# A nanobody against an oyster EF-hand protein

The target is an EF-hand domain-containing protein from *Crassostrea gigas*.

Target sequence: MARSDETQKVWKEAFSSQDDDSDGLISVGKLETLLKSIGCNPSEEDVQKVISKSNKTVDDKIDFDEFALMMDTYEQIQVEEMMLQTFRVVDQDGDGFISAQELQSAMSDMGENVTEEEVKTMIESADLDLDGQINFKEFLRVMLYKV

Starting nanobody, numbered sequentially along the chain: EVQLVESGGGLVQPGGSLRLSCAASGRTSSLFAMAWFRQAPGQEREFVAGIKLLVGFTLYADSVRGRFTNSRDNSKNTLYLQMNSLRAEDTAVYYCAAILWGHLRADYDPDNMDYWGQGTLVTVSS

Here is the predicted structure of the unmutated complex.
């Protein structure tokens, strides 16, 4: 998903507010403060996951382009956590698989109007074993690709 | 289906403040983002402020940054717009809008909004 000009301006302002030396770099340790200033409510665990996935430590310095990638990573983590929560609700017997009907219901709850035939097609494209059920990894691929 | 109802508009003097509310009802769990737009007479609707409901990322138009603040209640069913330091050019009908998860968009283009409220009039005049 491409970033809008308005997003760039907000993120640049937040970044610049933490760039005390005006050298174009900030400490990774300021990530939580930056997320809060943009309107997020990050957990410490999610902040650490972003840092780790970005191959950084809290002592590293980053420029704006790196910061923007970390913000994208934060959004991806939040989306994946929400999708896992959704999957667990849909997977009522907890066996790690959901049916076409359960997928259709989850997509409807997320605002998609899909037919049963469309869902079966999505499952066929995502289901490498072709057993008519999908696990969380396949669910995530279907939901994020479609979304 | 989602219904959006704005409230809190009115007449205020320059330099004053107003707080707008947008109550969302229906299948609100299907919403990805909510936003405020405004339309002055003879103008097109313009973006004012927006928030991605899951992550909390908040955006503001340049013309209102620093003066307006988006916020929401804990239920995420009500979006607020706190408008401070109001000016005559802020006079407009303010609209609440929302985007569905299935119709994910990169920006707050009026043509990409899935739902609109009916609007609430804000008049800034001495």
């Amino acid at each position: 998903m491409a970033r809008s000009d308005e997003t760039q301006k907000v993120w640049k302002e937040a970044f610049s507010s933490q760039d005390d030396d005006s050298d174009g770099l900030i400490s990774v340790g300021k990530l939580e403060t930056l997320l809060k200033s943009i309107g997020c409510n990050p957990s410490e665990e999610d902040v650490q996951k972003v840092i780790s996935k970005s191959n950084k430590t809290v002592d590293d310095k980053i420029d704006f382009d790196e910061f923007a990638l970390m913000m994208d990573t934060y959004e991806q983590i939040q989306v994946e956590e929400m999708m896992l929560q959704t999957f667990r609700v849909v997977d009522q017997d907890g066996d790690g698989f959901i049916s076409a009907q359960e997928l259709q219901s989850a997509m409807s709850d997320m605002g998609e109007n899909v037919t049963e035939e469309e869902v079966k097609t999505m499952i066929e494209s995502a289901d490498l074993d072709l057993d008519g059920q999908i696990n969380f990894k396949e669910f995530l691929r279907v939901m994020l690709y479609k979304v | 289906e989602v219904q959006l109802v704005e409230s809190g508009g009115g007449l205020v003097q320059p330099g004053g403040s107003l707080r707008l509310s947008c109550a969302a009802s229906g299948r609100t769990s299907s919403l990805f983002a909510m936003a405020w737009f405004r339309q002055a007479p003879g103008q097109e609707r313009e973006f004012v402020a927006g928030i991605k409901l899951l992550v909390g990322f908040t955006l503001y138009a340049d013309s209102v940054r620093g003066r307006f603040t988006n916020s929401r209640d804990n239920s995420k069913n009500t979006l607020y717009l706190q408008m401070n330091s109001l000016r005559a050019e802020d006079t407009a009908v303010y609209y609440c809008a929302a985007i569905l998860w299935g119709h994910l968009r990169a920006d707050y283009d009026p043509d990409n909004m899935d739902y609109w409220g009916q609007g609430t009039l804000v008049t800034v005049s001495s």

All structures and outcomes here are computed, and none has been checked by experiment.

## The CDR loops

The first variant swaps G102->R in the nanobody's CDR3, and it scores below the starting design. The glycine only grazes target M110 and E112. The arginine variant cannot be placed reliably on the target, so contacts offer no explanation, and the start remains the baseline.

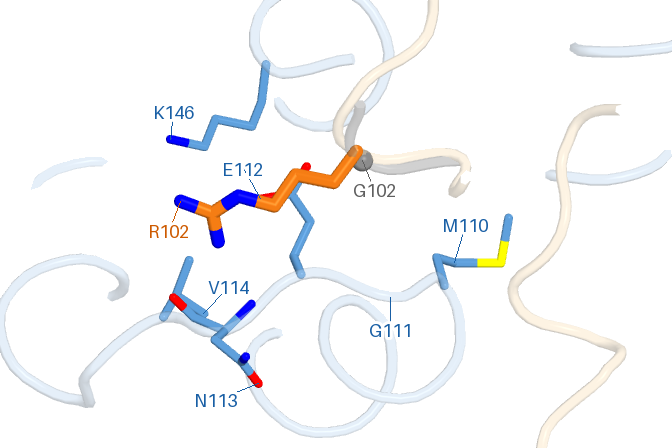
G102->R laid onto the earlier pose near target M110, E112 and K146, with the old side chain gray, the new one orange and target residues blue. Throughout, dashed lines are the polar contacts of just the one model drawn; the text follows the consensus of the predictions, so the two can differ.

V55->L, in CDR2, also ranks lower. Valine rests against target Y74, E75 and Q78, while the leucine variant's position is uncertain. The longer side chain may fit this helix surface poorly, and valine stays.

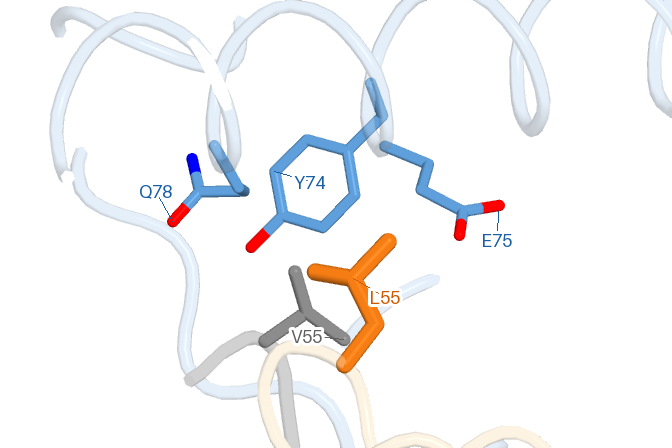
V55->L beside target Y74, E75 and Q78.

Pairing S30->A in CDR1 with L104->M in CDR3 gives a variant that is predicted to bind better. Alanine keeps serine's contact with target M110, and the flexible methionine brushes target L144, where leucine had no steady partner. Both suit nonpolar neighbors, though neither can be credited separately. Both enter the baseline.

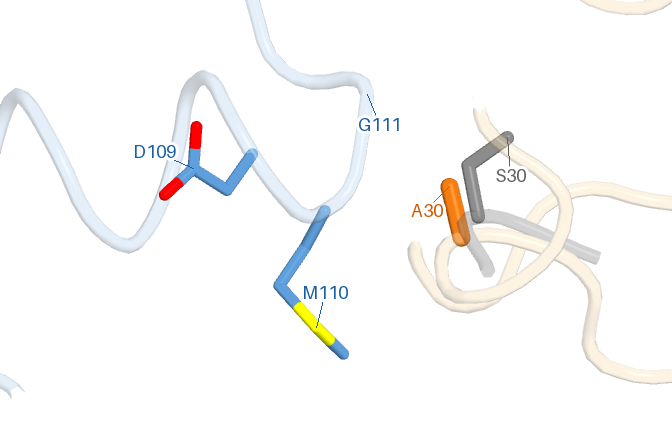
S30->A beside target D109, M110 and G111.

With L100->H and G102->Y together in CDR3, the design ranks far lower. The old residues lie lightly against the target's M110–E112 stretch, and the variant has no dependable pose. Two new rings may be hard to accommodate there, but either could be responsible. Neither is kept.

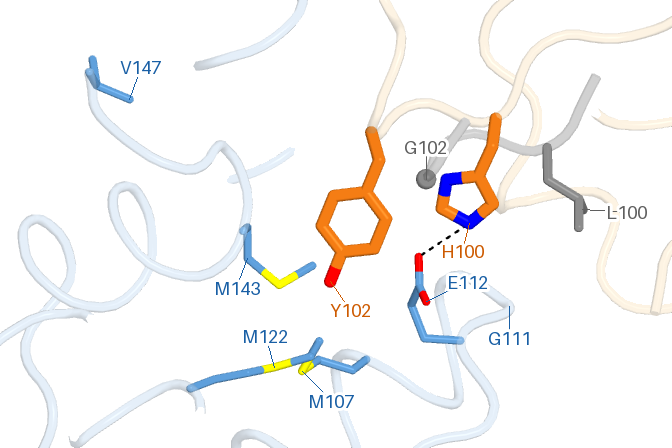
L100->H and G102->Y near target M107, G111, E112 and M143.

The CDR2 swaps F57->S and L59->I make the nanobody far less likely to bind, by the model. F57 nestles among target W11, I38, C40, M71, Y74 and E75, and L59 lies against target E6, T7 and V10. The variant's placement is unresolved. Trading a ring in a largely hydrophobic pocket for a small polar group is the likelier cause, and the pair is dropped.

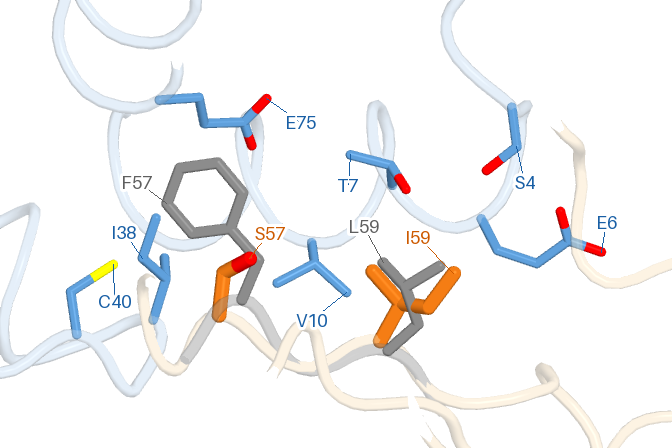
F57->S and L59->I near target E6, T7, V10, I38 and C40.

Combining F57->S with G102->L in CDR3 likewise scores far below the baseline and is discarded. Again no reliable pose emerges. The shared serine points toward the vacated pocket, although the leucine near target M110 could contribute.

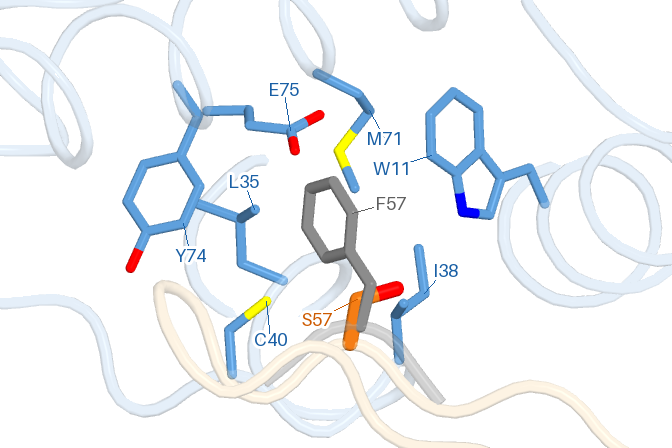
F57->S laid onto the earlier pose among target W11, I38, M71 and Y74.

## CDR3 and the target's M110–E112 stretch

L100->I, alone in CDR3, ranks higher and becomes the baseline. Leucine only skims target G111, whereas isoleucine sits firmly against it, perhaps because branching nearer the backbone suits this close approach. Nanobody R27 gains a hydrogen bond to target S108 and nanobody M104 reaches target V79, while nanobody L54 loses target M82.

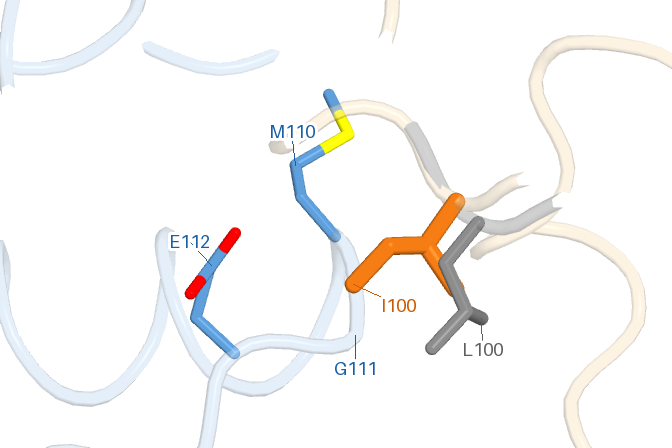
L100->I beside target M110, G111 and E112.

Next door, W101->K is predicted to bind better still. Tryptophan covers target V79, M82, M83 and M110. Lysine keeps M82 and M110, which its long aliphatic stem suits, and its backbone hydrogen-bonds to that of M110. Nanobody G102 gains backbone bonds to target M110 and K146, and nanobody L54 regains M82. A slimmer side chain may let the loop settle closer. Lysine is carried forward.

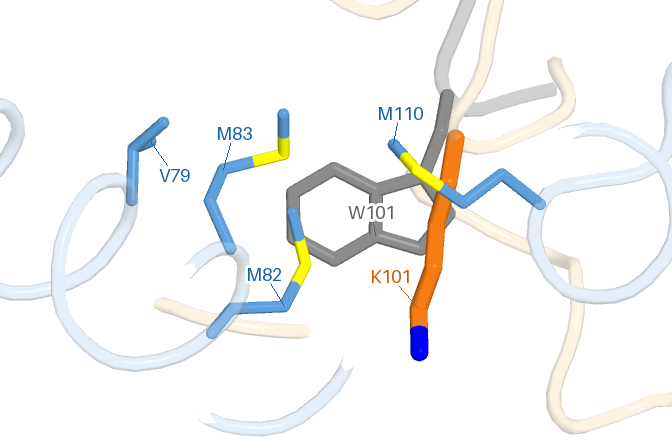
W101->K among target V79, M82, M83 and M110.

The following variant joins L59->V in CDR2 with G102->R in CDR3, and it scores above the baseline. Valine preserves leucine's contacts with target E6 and T7. Arginine keeps the backbone bond to target M110 and gives up the one to K146. It also lies along target M107, M110, E112 and M143, forms a salt bridge with E112 and hydrogen-bonds to the M143 backbone.

These contacts suggest arginine drives the gain, though the pairing prevents proof. The same swap ranked lower in the starting design, so its value seems to depend on the surrounding residues. Both swaps are kept.

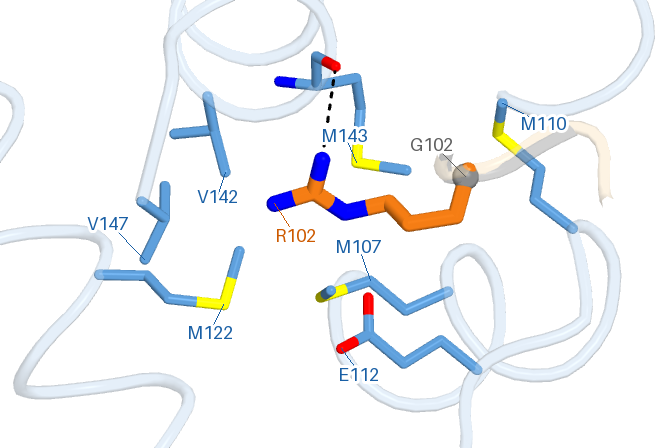
G102->R among target M107, M110, E112 and M143.

## The loops flanking the target's helices

A30->H in CDR1 with F57->V in CDR2 ranks far lower, and neither is kept. Histidine sits more firmly than alanine against target D109, M110 and G111 and bonds to the S108 backbone, a bond nanobody R27 loses. Valine makes only glancing contact with F57's pocket, and nanobody K52 stops resting against target E75. Hydrophobicity without the ring's size is probably insufficient.

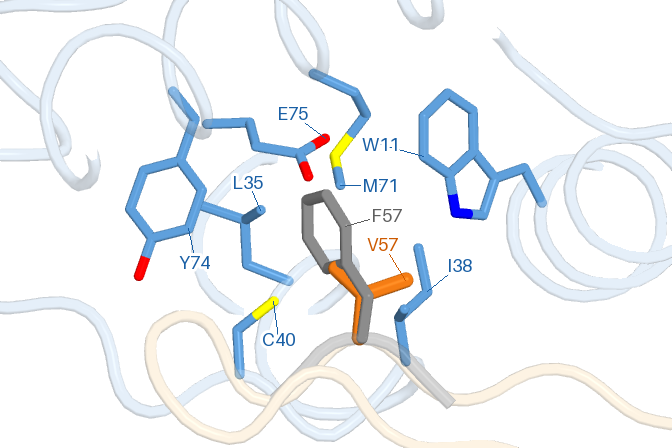
F57->V among target W11, I38, C40, M71 and Y74.

The CDR1 swap R27->H scores about level with the baseline. Arginine's hydrogen bond to the target S108 backbone gives way to histidine's contact with D109, and framework R65 gains a salt bridge with target E13. The changes may offset each other, and arginine stays.

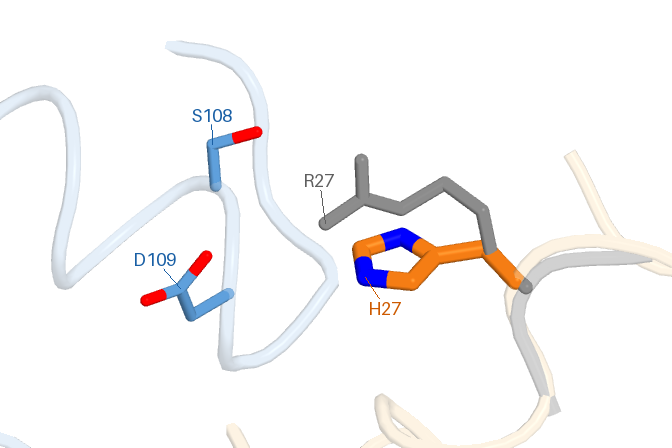
R27->H beside target S108 and D109.

Reverting CDR3 with I100->L and R102->G is predicted to weaken binding. Leucine still meets target G111. Glycine makes backbone bonds to target M110 and K146 but lacks arginine's salt bridge and side-chain packing, and nanobody K101 loses its backbone bond to M110. The result supports keeping I100 and R102 without separating their contributions.

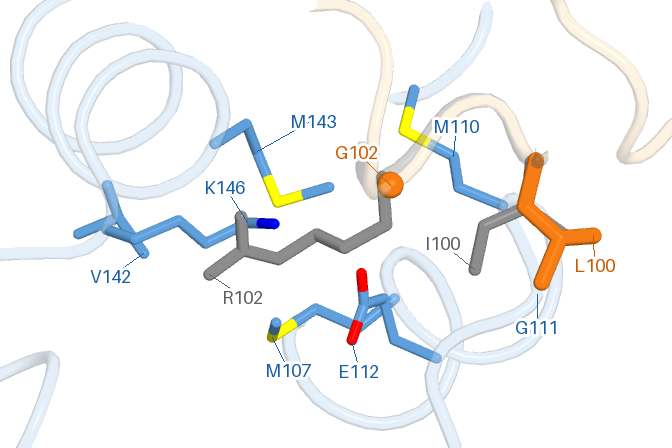
I100->L and R102->G near target M107, M110, G111, E112 and M143.

With F32->Y in CDR1, the nanobody is more likely to bind, by the model. Phenylalanine is only loosely in touch with target E75 and V79. Tyrosine rests against V79 and hydrogen-bonds to E75, so its added hydroxyl plausibly anchors the ring beside the acid. This is the new baseline.

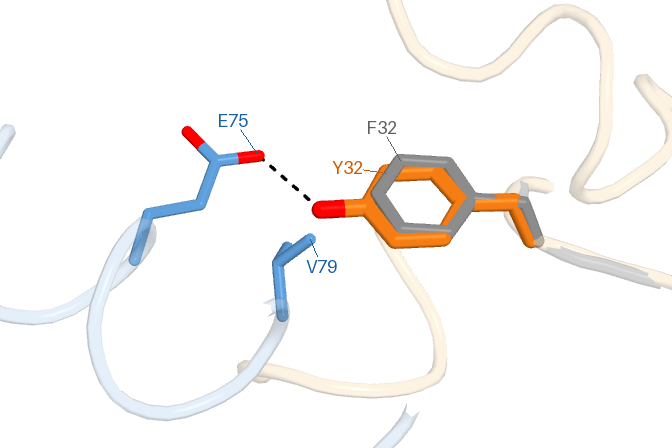
F32->Y beside target E75 and V79.

K52->R in CDR2 scores below that design. Both side chains lie against target E75 and form a salt bridge with it, but nanobody Y32 loses target V79. The broader arginine head may disturb the arrangement around E75, and lysine stays.

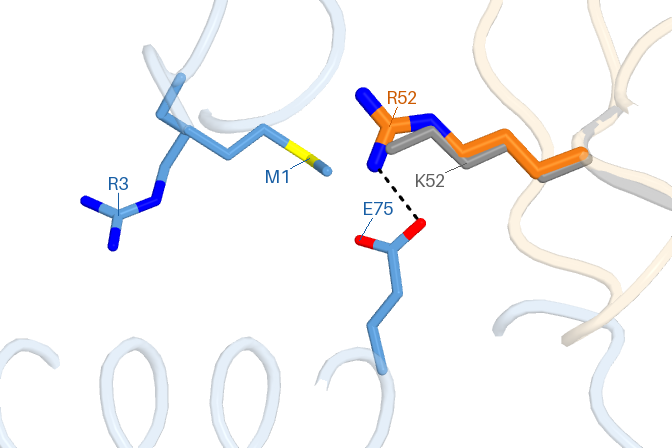
K52->R near target M1, R3 and E75.

## CDR3 and the pocket at target W11

A106->G in CDR3 ranks lower and is set aside. Neither residue has a steady target partner, so direct contacts do not explain the result. Nanobody Y32 again loses target V79, possibly an indirect effect of a more flexible loop.

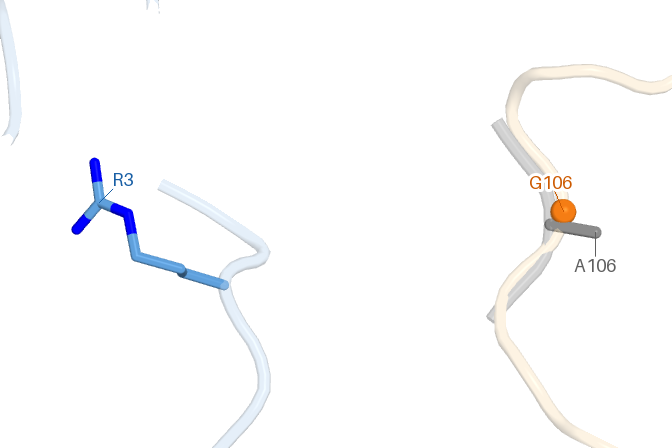
A106->G near target R3.

The single CDR2 swap F57->N is predicted to bind far worse. Phenylalanine's contacts with target W11, C40, M71, Y74 and E75 are replaced by asparagine's contact with I38. Nanobody Y32 and R65 also slip off target V79 and K9, respectively. This variant isolates position 57 and supports the inference that the pocket needs a large nonpolar group. F57 stays.

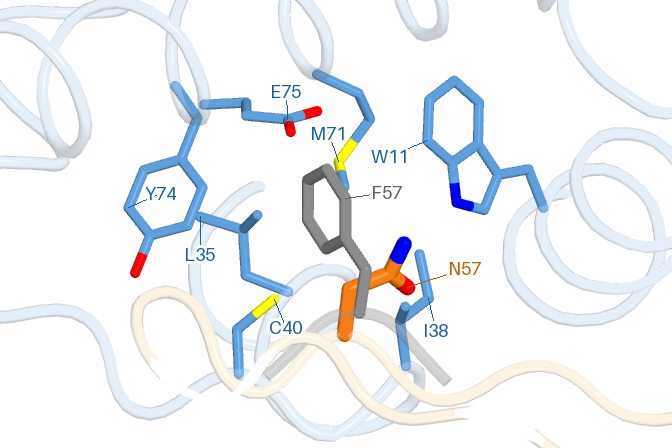
F57->N among target W11, I38, C40, M71 and Y74.

T58->A in CDR2 together with R102->N in CDR3 scores below the baseline. Alanine loses threonine's backbone bond to target I38 and only brushes V10 and I38. Asparagine bonds to the target M107 and M110 backbones and still touches E112, but loses the salt bridge and the bond to M143. Either swap could account for the drop, and neither is adopted.

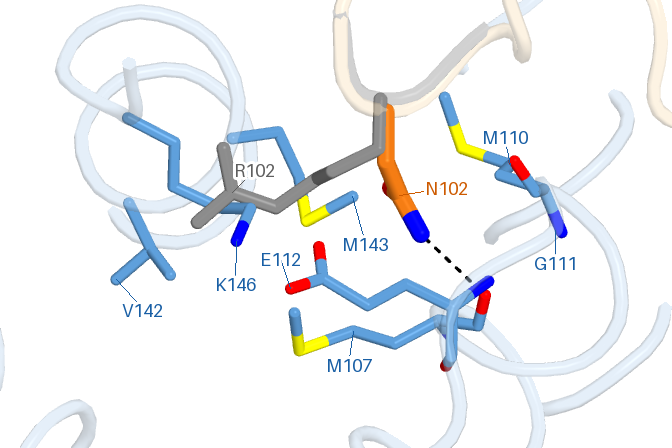
R102->N among target M107, M110, E112 and M143.

The CDR3 pair K101->W and R102->E ranks far lower and is not kept. Tryptophan regains target V79 but loses the backbone bond to M110. Glutamate puts a negative charge beside target E112, replacing attraction with likely repulsion. Nanobody Y32 and M104 lose target V79, and nanobody I100 loses G111. Tryptophan already ranked below lysine here, so both swaps may contribute.

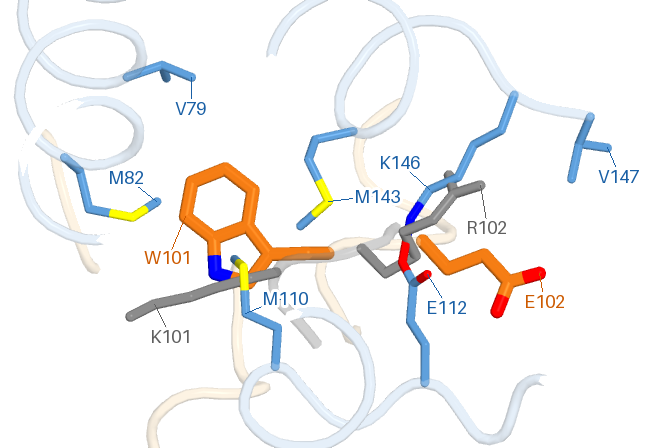
K101->W and R102->E near target V79, M82, M110 and E112.

## The whole interface

The best design carries S30->A, F32->Y, L59->V, L100->I, W101->K, G102->R and L104->M. It ranks far above the start, and its interface is predicted with confidence.

Final nanobody: EVQLVESGGGLVQPGGSLRLSCAASGRTSALYAMAWFRQAPGQEREFVAGIKLLVGFTVYADSVRGRFTNSRDNSKNTLYLQMNSLRAEDTAVYYCAAIIKRHMRADYDPDNMDYWGQGTLVTVSS

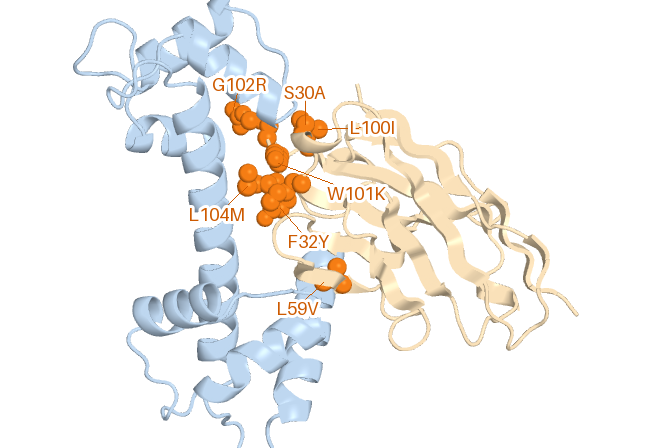
The final complex, with the target pale blue, the nanobody pale orange and the side chains that differ from the start as orange spheres.

The predictions favor a large hydrophobic ring at nanobody position 57, filling the pocket formed by target W11, C40, M71 and Y74. Every variant with something smaller there ranks far lower. Around target E75, they favor lysine at 52 for the salt bridge, tyrosine at 32 for the hydrogen bond and a compact valine at 55.

In CDR3, they favor isoleucine at 100 against target G111 and a slender lysine at 101, with backbone bonding to target M110. In that setting, arginine at 102 suits the site, offering a long stem to the target's methionines and a positive charge to E112.

The predictions argue against leucine at 55, arginine at 52, tryptophan at 101, glycine at 106 and probably an acid at 102.